# Reading a nanobody interface with the RNA polymerase omega subunit

The starting design is a nanobody that sits with its three CDR loops and part of its framework against the omega subunit of DNA-directed RNA polymerase from Lentisphaerota.

Target sequence: MNNSYLERAKQNIPDPQILSVVAAKRAKQLAAGGRPMVKCDSENLLDIALLEIAEGLLSYEFPDENETSAPAEEETAAEEE

Starting design: QVQLVESGGGLVQAGGSLRLSCAASGRTYEFYAVGWFRQAPGKERDIVAAINVKSGRTYYADSVKGRFTISRDNAKNTVYLQMNSLKPEDTAVYYCNAELAISFGDDGDESWGQGTQVTVSS

Every structure and every change in binding described here is computed, not measured. Numbering is sequential along each chain and follows no antibody scheme.

The binder's CDR2 lies along the target's Glu55 to Ser59, its framework covers target Arg35 to Lys39, and CDR3 reaches the helix bearing target Lys25 and Arg26. Each mutant is compared with the template, the best design so far. Substitutions are always in the binder, and contacts name the binder's residue first and its target partners second.

## Mutant 1

What follows from Ala50Trp, Ile102Glu, Phe104Val and Glu110Leu? Ala50 touches target Leu57, Ile102 packs against Val22, Lys25 and Arg26, Phe104 meets Val21 and Phe62, and Glu110 grazes Arg35.

Prediction: The calculation strongly disfavors the mutant and finds no reliable pose. Bulk at 50 and charge at the closely packed 102 are both plausible causes.

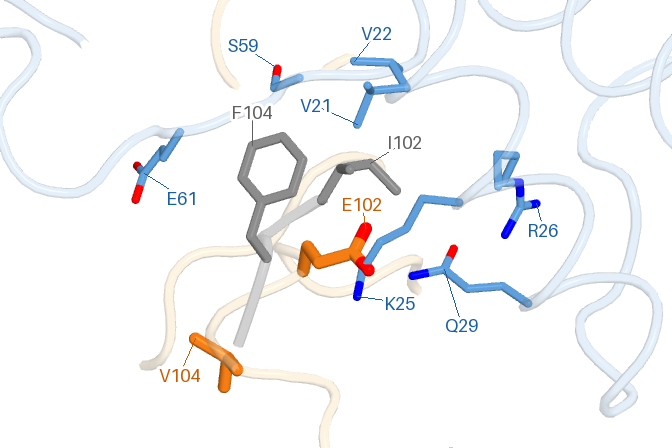
Ile102Glu and Phe104Val overlaid on the template's pose near target Val21, Val22 and Lys25, with old side chains gray, new ones orange and target residues blue. The close-ups each come from a single predicted structure, whose polar contacts are dashed; the text follows the consensus of the predictions, so the two can differ.

## Mutant 2

How do two lysines fare, Asn52Lys and Glu99Lys? Asn52 hydrogen-bonds to target Ser59 and the Gly56 backbone, while Glu99 forms a salt bridge with Arg26.

Prediction: The modelled interface deteriorates sharply, leaving the placement uncertain. Lysine probably cannot reproduce asparagine's short-range bonds, and at 99 it would face another positive charge.

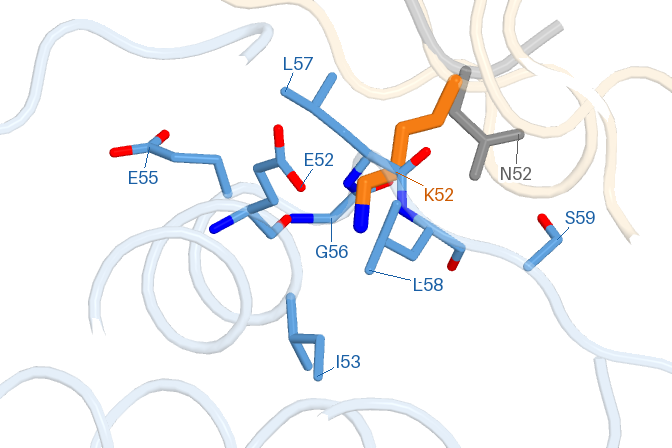
Asn52Lys overlaid on the template's pose near target Gly56, Leu57 and Ser59.

## Mutant 3

What about Arg57Ser, Ala101Asn and Asp107Asn? Arg57 hydrogen-bonds to target Asn12, Ala101 brushes Ser59, and Asp107 pairs with Lys25.

Prediction: The set is predicted to be harmless, and the template stays. The Asn12 bond, the Lys25 salt bridge and several CDR3 backbone bonds disappear, while Glu99 gains a bond to the Arg35 backbone. The contacts do not explain why so much loss is tolerated.

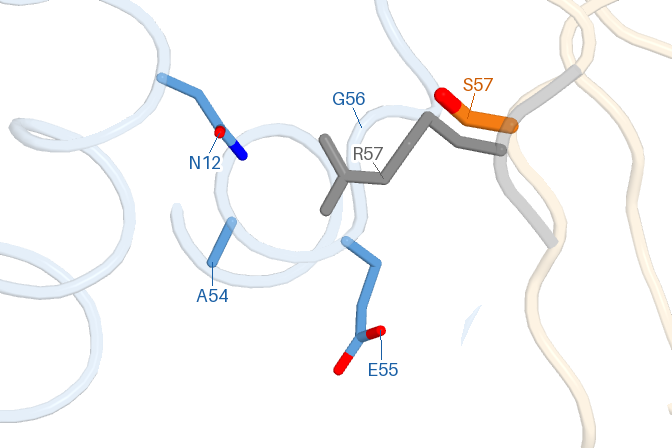
Arg57Ser beside target Asn12 and Gly56.

## Mutant 4

Where do Tyr59Val, Ala101Tyr and Asp107Ala lead? Tyr59 spans target Met37, Val38, Glu55 and Leu57 and bonds to the Lys39 backbone. Ala101 skims Ser59, and Asp107 pairs with Lys25.

Prediction: The combination is expected to reduce affinity, and no dependable pose emerges. Valine lacks tyrosine's reach and hydroxyl, making it a likely cause, though the other substitutions may contribute.

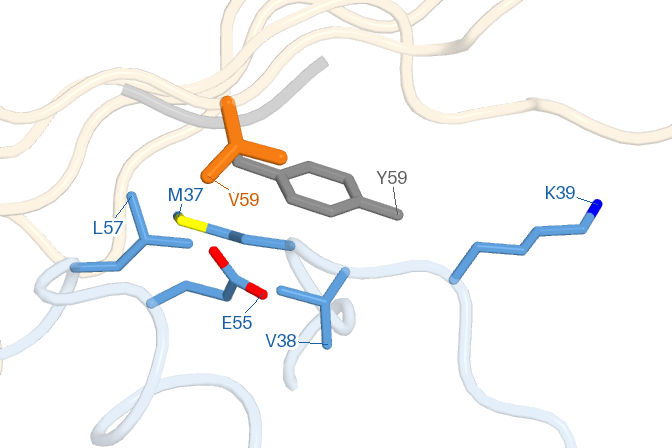
Tyr59Val near target Met37, Val38, Lys39 and Leu57.

## Mutant 5

What happens with Tyr32Asn, Glu99Gln and Ala101Leu? Tyr32 rests on target Leu57 to Ser59, Glu99 pairs with Arg26, and Ala101 has only slight contact with Ser59.

Prediction: The modelled interface improves, and this becomes the template. Asn32 bonds to the Ser59 backbone, Gln99 bonds to Arg26 and the Arg35 backbone, and Leu101 packs against Leu58. Together, the backbone bonds and new packing may outweigh the lost salt bridge.

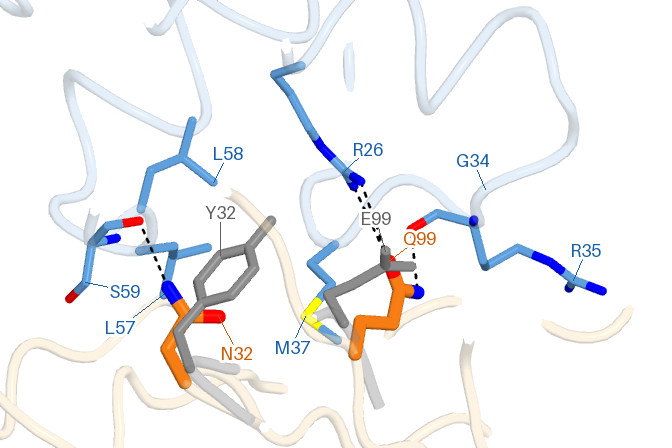
Glu99Gln and Tyr32Asn with target Arg26, Arg35 and Ser59.

## Mutant 6

How does the new template take Ser55Thr, Gln99Ile and Phe104Glu? Ser55 grazes target Gly56, Gln99 bonds to Arg26 and Arg35, and Phe104 lies against Val21 and Lys25.

Prediction: The calculation is indifferent, so nothing is carried forward. Ile99 packs against Arg26, Met37 and Leu58, while Glu104 only skims Lys25. Nonpolar contact at 99 apparently can stand in for hydrogen bonds.

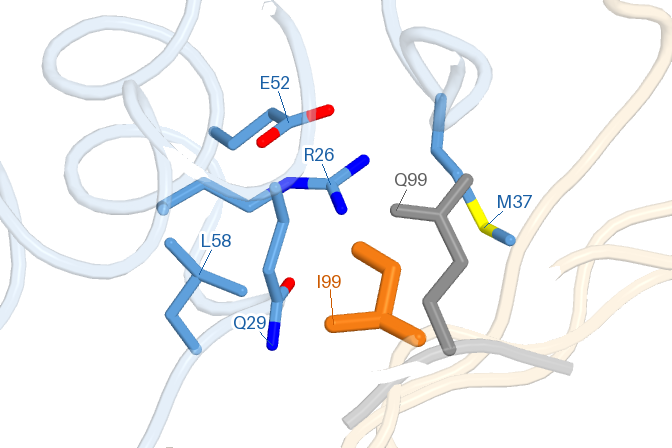
Gln99Ile near target Arg26, Met37 and Leu58, with the old binder overlaid on the new pose.

## Mutant 7

What comes of Gly35Asn, Ala50Glu, Leu100Tyr and Ile102Leu? Gly35 has no lasting contact, Ala50 touches target Met37 and Leu57, Leu100's backbone bonds to Gln29, and Ile102 meets Val22, Lys25, Leu58 and Tyr60.

Prediction: These are predicted to be very harmful, with no convincing pose. Positions 50 and 102 again change together, so their effects cannot be separated, but glutamate seems ill suited to two nonpolar neighbors.

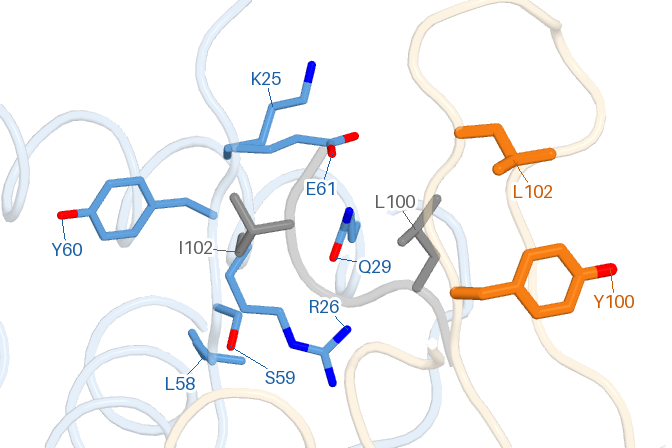
Ile102Leu and Leu100Tyr overlaid on the template's pose near target Lys25, Gln29 and Tyr60.

## Mutant 8

What do Ser55Thr and Phe104Glu do by themselves? Ser55 sits lightly on target Gly56, and Phe104 covers Val21 and Lys25.

Prediction: The modelled interface holds level, and the template is retained. Thr55 also brushes Ser59, and Glu104 just reaches Glu61 and Phe62. The ring at 104 seems dispensable. Mutant 6 differs only by Gln99Ile, which therefore also looks neutral.

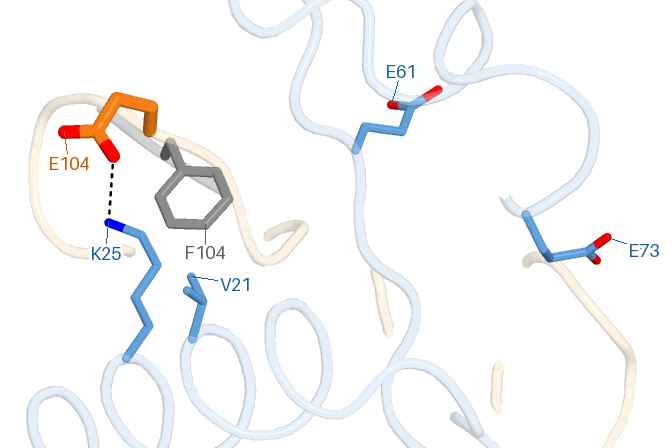
Phe104Glu near target Val21, Lys25 and Glu61.

## Mutant 9

What is the effect of Ile51Leu, Asn52Leu and Phe104Trp? Ile51 grazes target Leu57, Asn52 bonds to Gly56 and Ser59, and Phe104 contacts Val21 and Lys25.

Prediction: A large drop in affinity is expected, and the pose is unresolved. Leucine resembles asparagine in size but its side chain cannot hydrogen-bond, which makes position 52 a reasonable suspect.

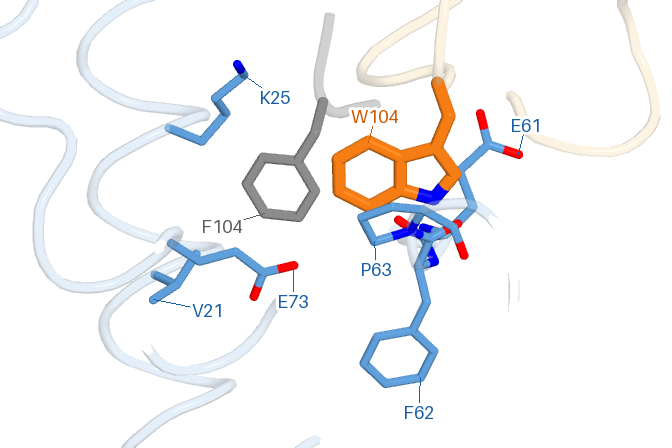
Phe104Trp overlaid on the template's pose near target Val21, Lys25 and Phe62.

## Mutant 10

What does positive charge do in CDR3, through Ser103Lys and Phe104Arg? Ser103 scarcely touches target Lys25, while Phe104 packs against it and Val21.

Prediction: The pair is neither favored nor disfavored, and is not kept. Arg104 forms a salt bridge with Asp64, while Ile102 loses Tyr60. An exposed charge pair may gain little over contact with water.

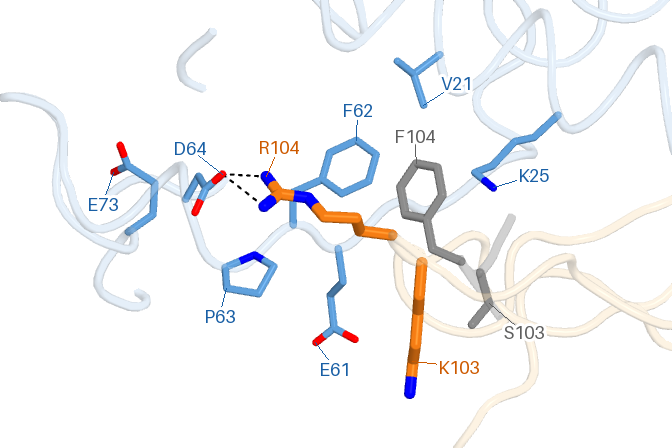
Phe104Arg and Ser103Lys with target Lys25, Glu61 and Asp64.

## Mutant 11

How do Ala33Arg, Asn52Leu, Ser103Phe and Phe104Tyr play out? Ala33 touches target Met37, Asn52 bonds to Gly56 and Ser59, Ser103 brushes Lys25, and Phe104 meets Val21 and Lys25.

Prediction: The modelled interface deteriorates greatly. Arg33 pairs with target Glu52 but comes close to the like-charged Arg26, and Leu52 makes neither of asparagine's bonds. These costs probably exceed the benefit of Phe103 packing against Val21, Val22 and Lys25.

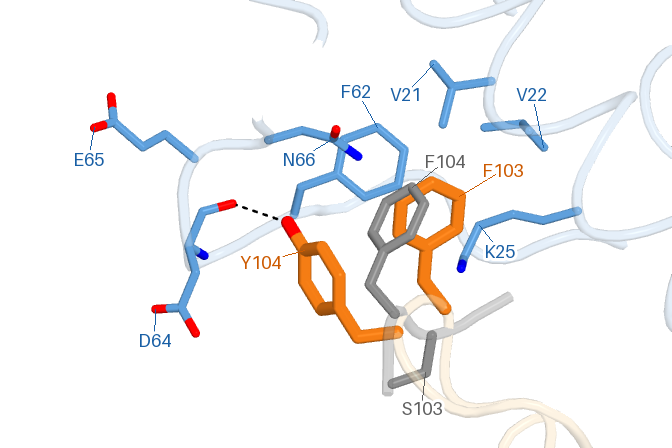
Phe104Tyr and Ser103Phe near target Val21, Val22, Lys25 and Phe62.

## Mutant 12

What results from Lys54Arg, Gln99Ile, Phe104Glu and Glu110Ile? Lys54 grazes target Ser59, Gln99 bonds to Arg26 and Arg35, Phe104 rests on Val21 and Lys25, and Glu110 skims Gly33 and Arg35.

Prediction: The set is expected to enhance affinity and becomes the template. Arg54 forms a salt bridge with Glu61, Ile110's backbone bonds to Arg35, Ile99 packs against Arg26, Met37 and Leu58, and Glu104 loses contact. Since the substitutions at 99 and 104 looked neutral earlier, those at 54 and 110 are likelier contributors.

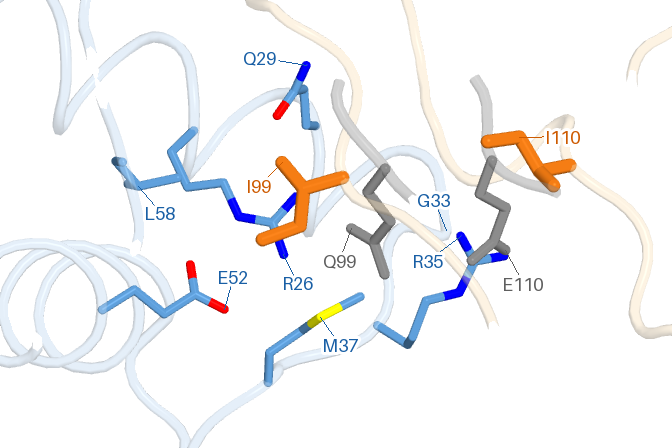
Gln99Ile and Glu110Ile with target Arg26, Arg35, Met37 and Leu58.

## Mutant 13

What about Val34Ile, Arg57Ser, Ala98Val and Gly108Val? Val34 and Ala98 lightly touch target Met37, Arg57 bonds to Asn12, and Gly108 skirts Ala32 to Arg35.

Prediction: The calculation disfavors this mutant. Ser57 loses Asn12, Val108 has no stable contact, and Ile102 leaves Lys25. Mutant 3 tolerated Arg57Ser, so the added bulk elsewhere may matter, perhaps by reshaping CDR3.

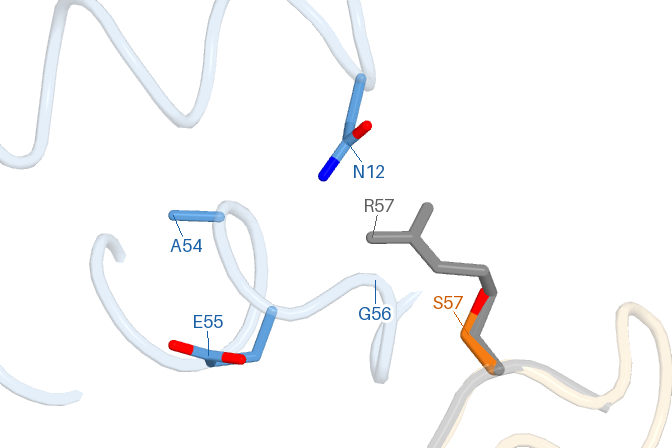
Arg57Ser near target Asn12, Glu55 and Gly56.

## Mutant 14

What changes with Phe31Ile and Asp109Glu? Neither original residue keeps a steady contact with the target.

Prediction: The pair is predicted to be helpful and is carried forward. Glu109 bonds to the target's Gly33 backbone, plausibly thanks to its extra methylene. Ile31 still makes no contact, but neighboring Asn32 gains a bond to the Leu57 backbone, so an indirect effect is possible.

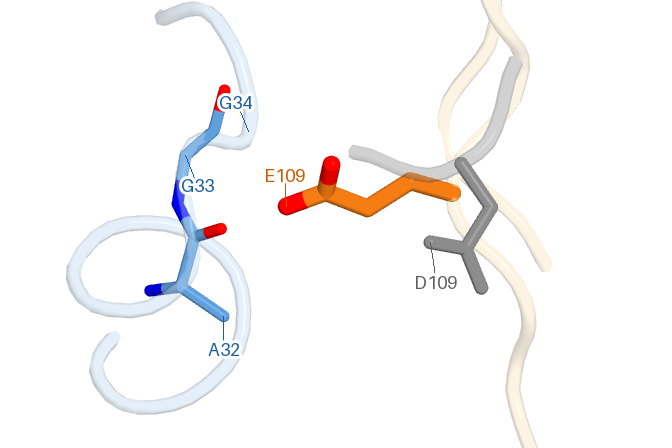
Asp109Glu beside target Ala32, Gly33 and Gly34.

## Mutant 15

How do Ala98Ser and Ile99Leu compare with the template? Ala98 grazes target Met37, and Ile99 fits against Arg26, Met37 and Leu58.

Prediction: The mutant is heavily disfavored and has no trustworthy pose. The earlier contacts offer little explanation, as position 99 has accepted glutamate, glutamine and isoleucine. Serine might disturb the base of CDR3.

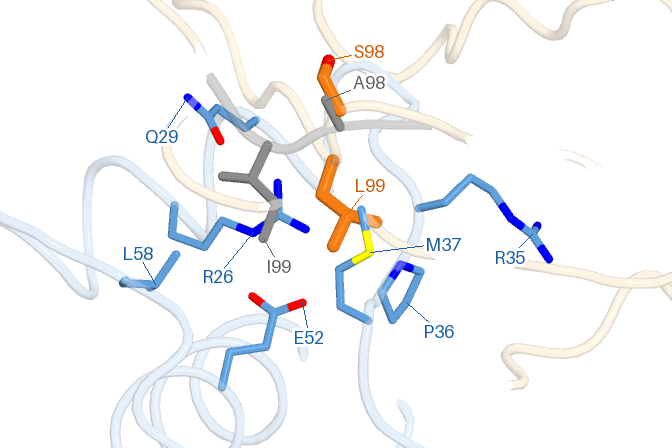
Ile99Leu and Ala98Ser overlaid on the template's pose near target Arg26, Met37 and Leu58.

## Mutant 16

What follows from Ser55Thr, Leu100Thr and Gly105Asp? Ser55 brushes target Gly56, Leu100 brushes Gln29, and Gly105 has no regular partner.

Prediction: The modelled interface improves, giving a new template. Thr55 and Asp105 touch the target only lightly, and Thr100 makes no steady contact. Framework Glu44 and Asp46 gain salt bridges with Arg35 and Lys39, while Arg54 loses its bridge to Glu61. The benefit may come from a shift in how the binder sits.

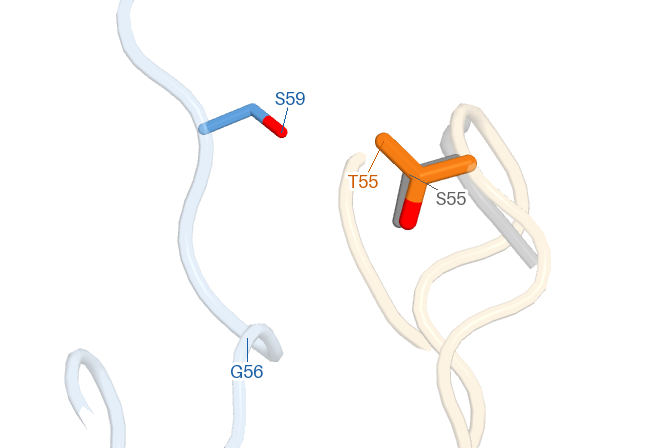
Ser55Thr beside target Gly56 and Ser59.

## Mutant 17

Where do Arg57Asn, Thr58Ser and Leu101Met take the design? Arg57 bonds to target Asn12 and the Glu55 backbone, Thr58 grazes Glu55, and Leu101 packs against Ser59 and Glu61.

Prediction: They are expected to reduce affinity. Met101 adds contact with Tyr60, but Ser58 loses touch and Asn57 makes neither of arginine's bonds. Arginine's reach may count for more in this template than at the start.

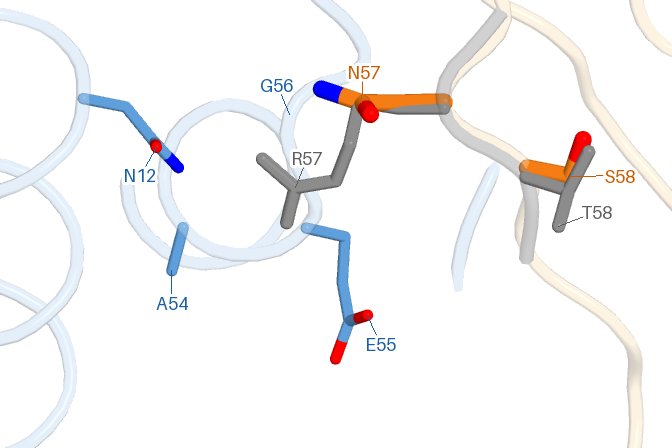
Arg57Asn and Thr58Ser near target Asn12, Glu55 and Gly56.

## Mutant 18

What do Arg57Asn, Tyr59Leu, Ser103Asp and Gly108Thr bring? Arg57 bonds to target Asn12 and Glu55, Tyr59 covers Met37 to Lys39 along with Glu55 and Leu57, Ser103 meets Lys25 and Glu61, and Gly108 skims Gln29.

Prediction: The set is predicted to be severely harmful. Leu59 keeps only Glu55 and Leu57, Asn57 trades its bonds for one to Gly56, and binder Arg45 approaches the like-charged Arg35. As in mutant 4, a smaller residue at 59 probably fails to span two target segments.

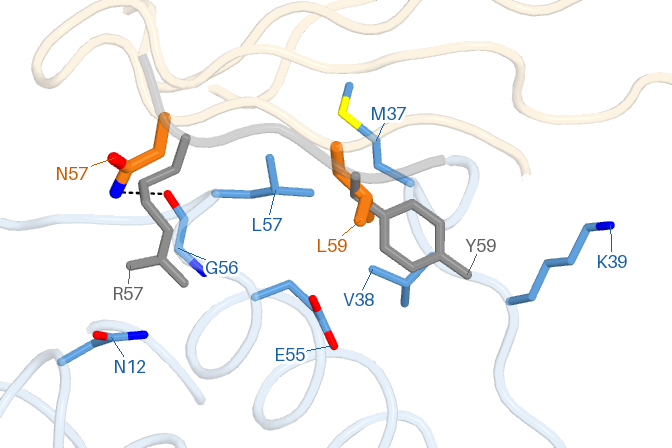
Tyr59Leu and Arg57Asn near target Asn12, Met37, Lys39 and Leu57.

## Mutant 19

How do two tyrosines fare, Asn32Tyr and Glu104Tyr? Asn32 bonds to the backbone of target Leu57 and Ser59, and Glu104 now makes backbone hydrogen bonds with Lys25 and Tyr60.

Prediction: The modelled interface deteriorates markedly. Tyr32 keeps only Ser59, Tyr104 loses contact, and framework bonds to Arg35 vanish. The starting design accommodated rings at both positions, so the adjusted pose may suit them less well.

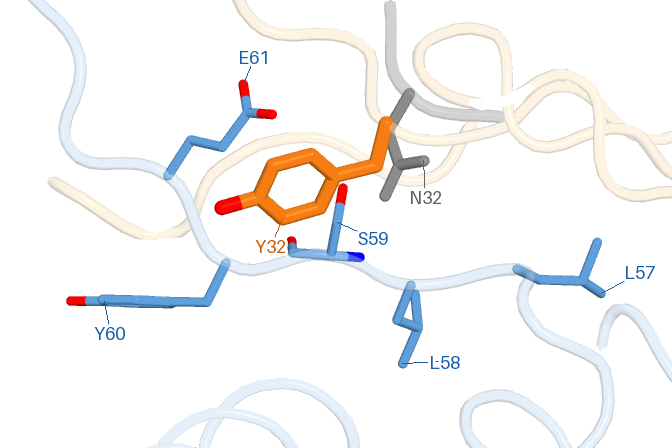
Asn32Tyr beside target Leu57, Leu58 and Ser59.

## What this target wants

The best design is mutant 16, which accumulates the substitutions of mutants 5, 12, 14 and 16. Its interface is confidently modelled, and its predicted binding is far better than at the start.

Final design: QVQLVESGGGLVQAGGSLRLSCAASGRTYEINAVGWFRQAPGKERDIVAAINVRTGRTYYADSVKGRFTISRDNAKNTVYLQMNSLKPEDTAVYYCNAITLISEDDDGEISWGQGTQVTVSS

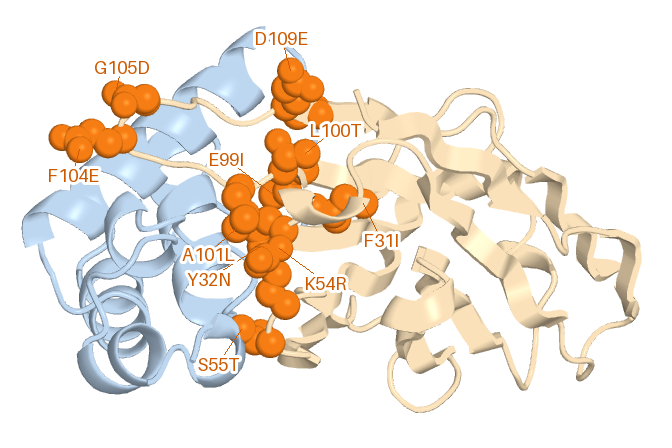
The final complex, with the target pale blue, the binder pale orange and side chains that differ from the start as orange spheres.

The predictions favor a binder that grips the target's Gly56 to Glu61 stretch with hydrogen bonds, using compact amides at binder positions 32 and 52 and a long arginine at 57 that also reaches Asn12. Around target Met37 and Leu57, they favor a small Ala50, nonpolar Phe37, Ile47 and Ile99, and the ring and hydroxyl of Tyr59.

Binder Ile102 supplies packing against target Val22, Lys25 and Arg26. Acidic binder residues at 44, 46 and 107 complement the target's Arg35, Lys39, Lys25 and Lys28, while position 104 accepts either charge.

The calculations argue against positive charge near target Arg26, bulk or charge at binder position 50, shortening Tyr59, and replacing Asn52 or Ile102. Each of these appears only alongside other substitutions, so the warnings remain inferences.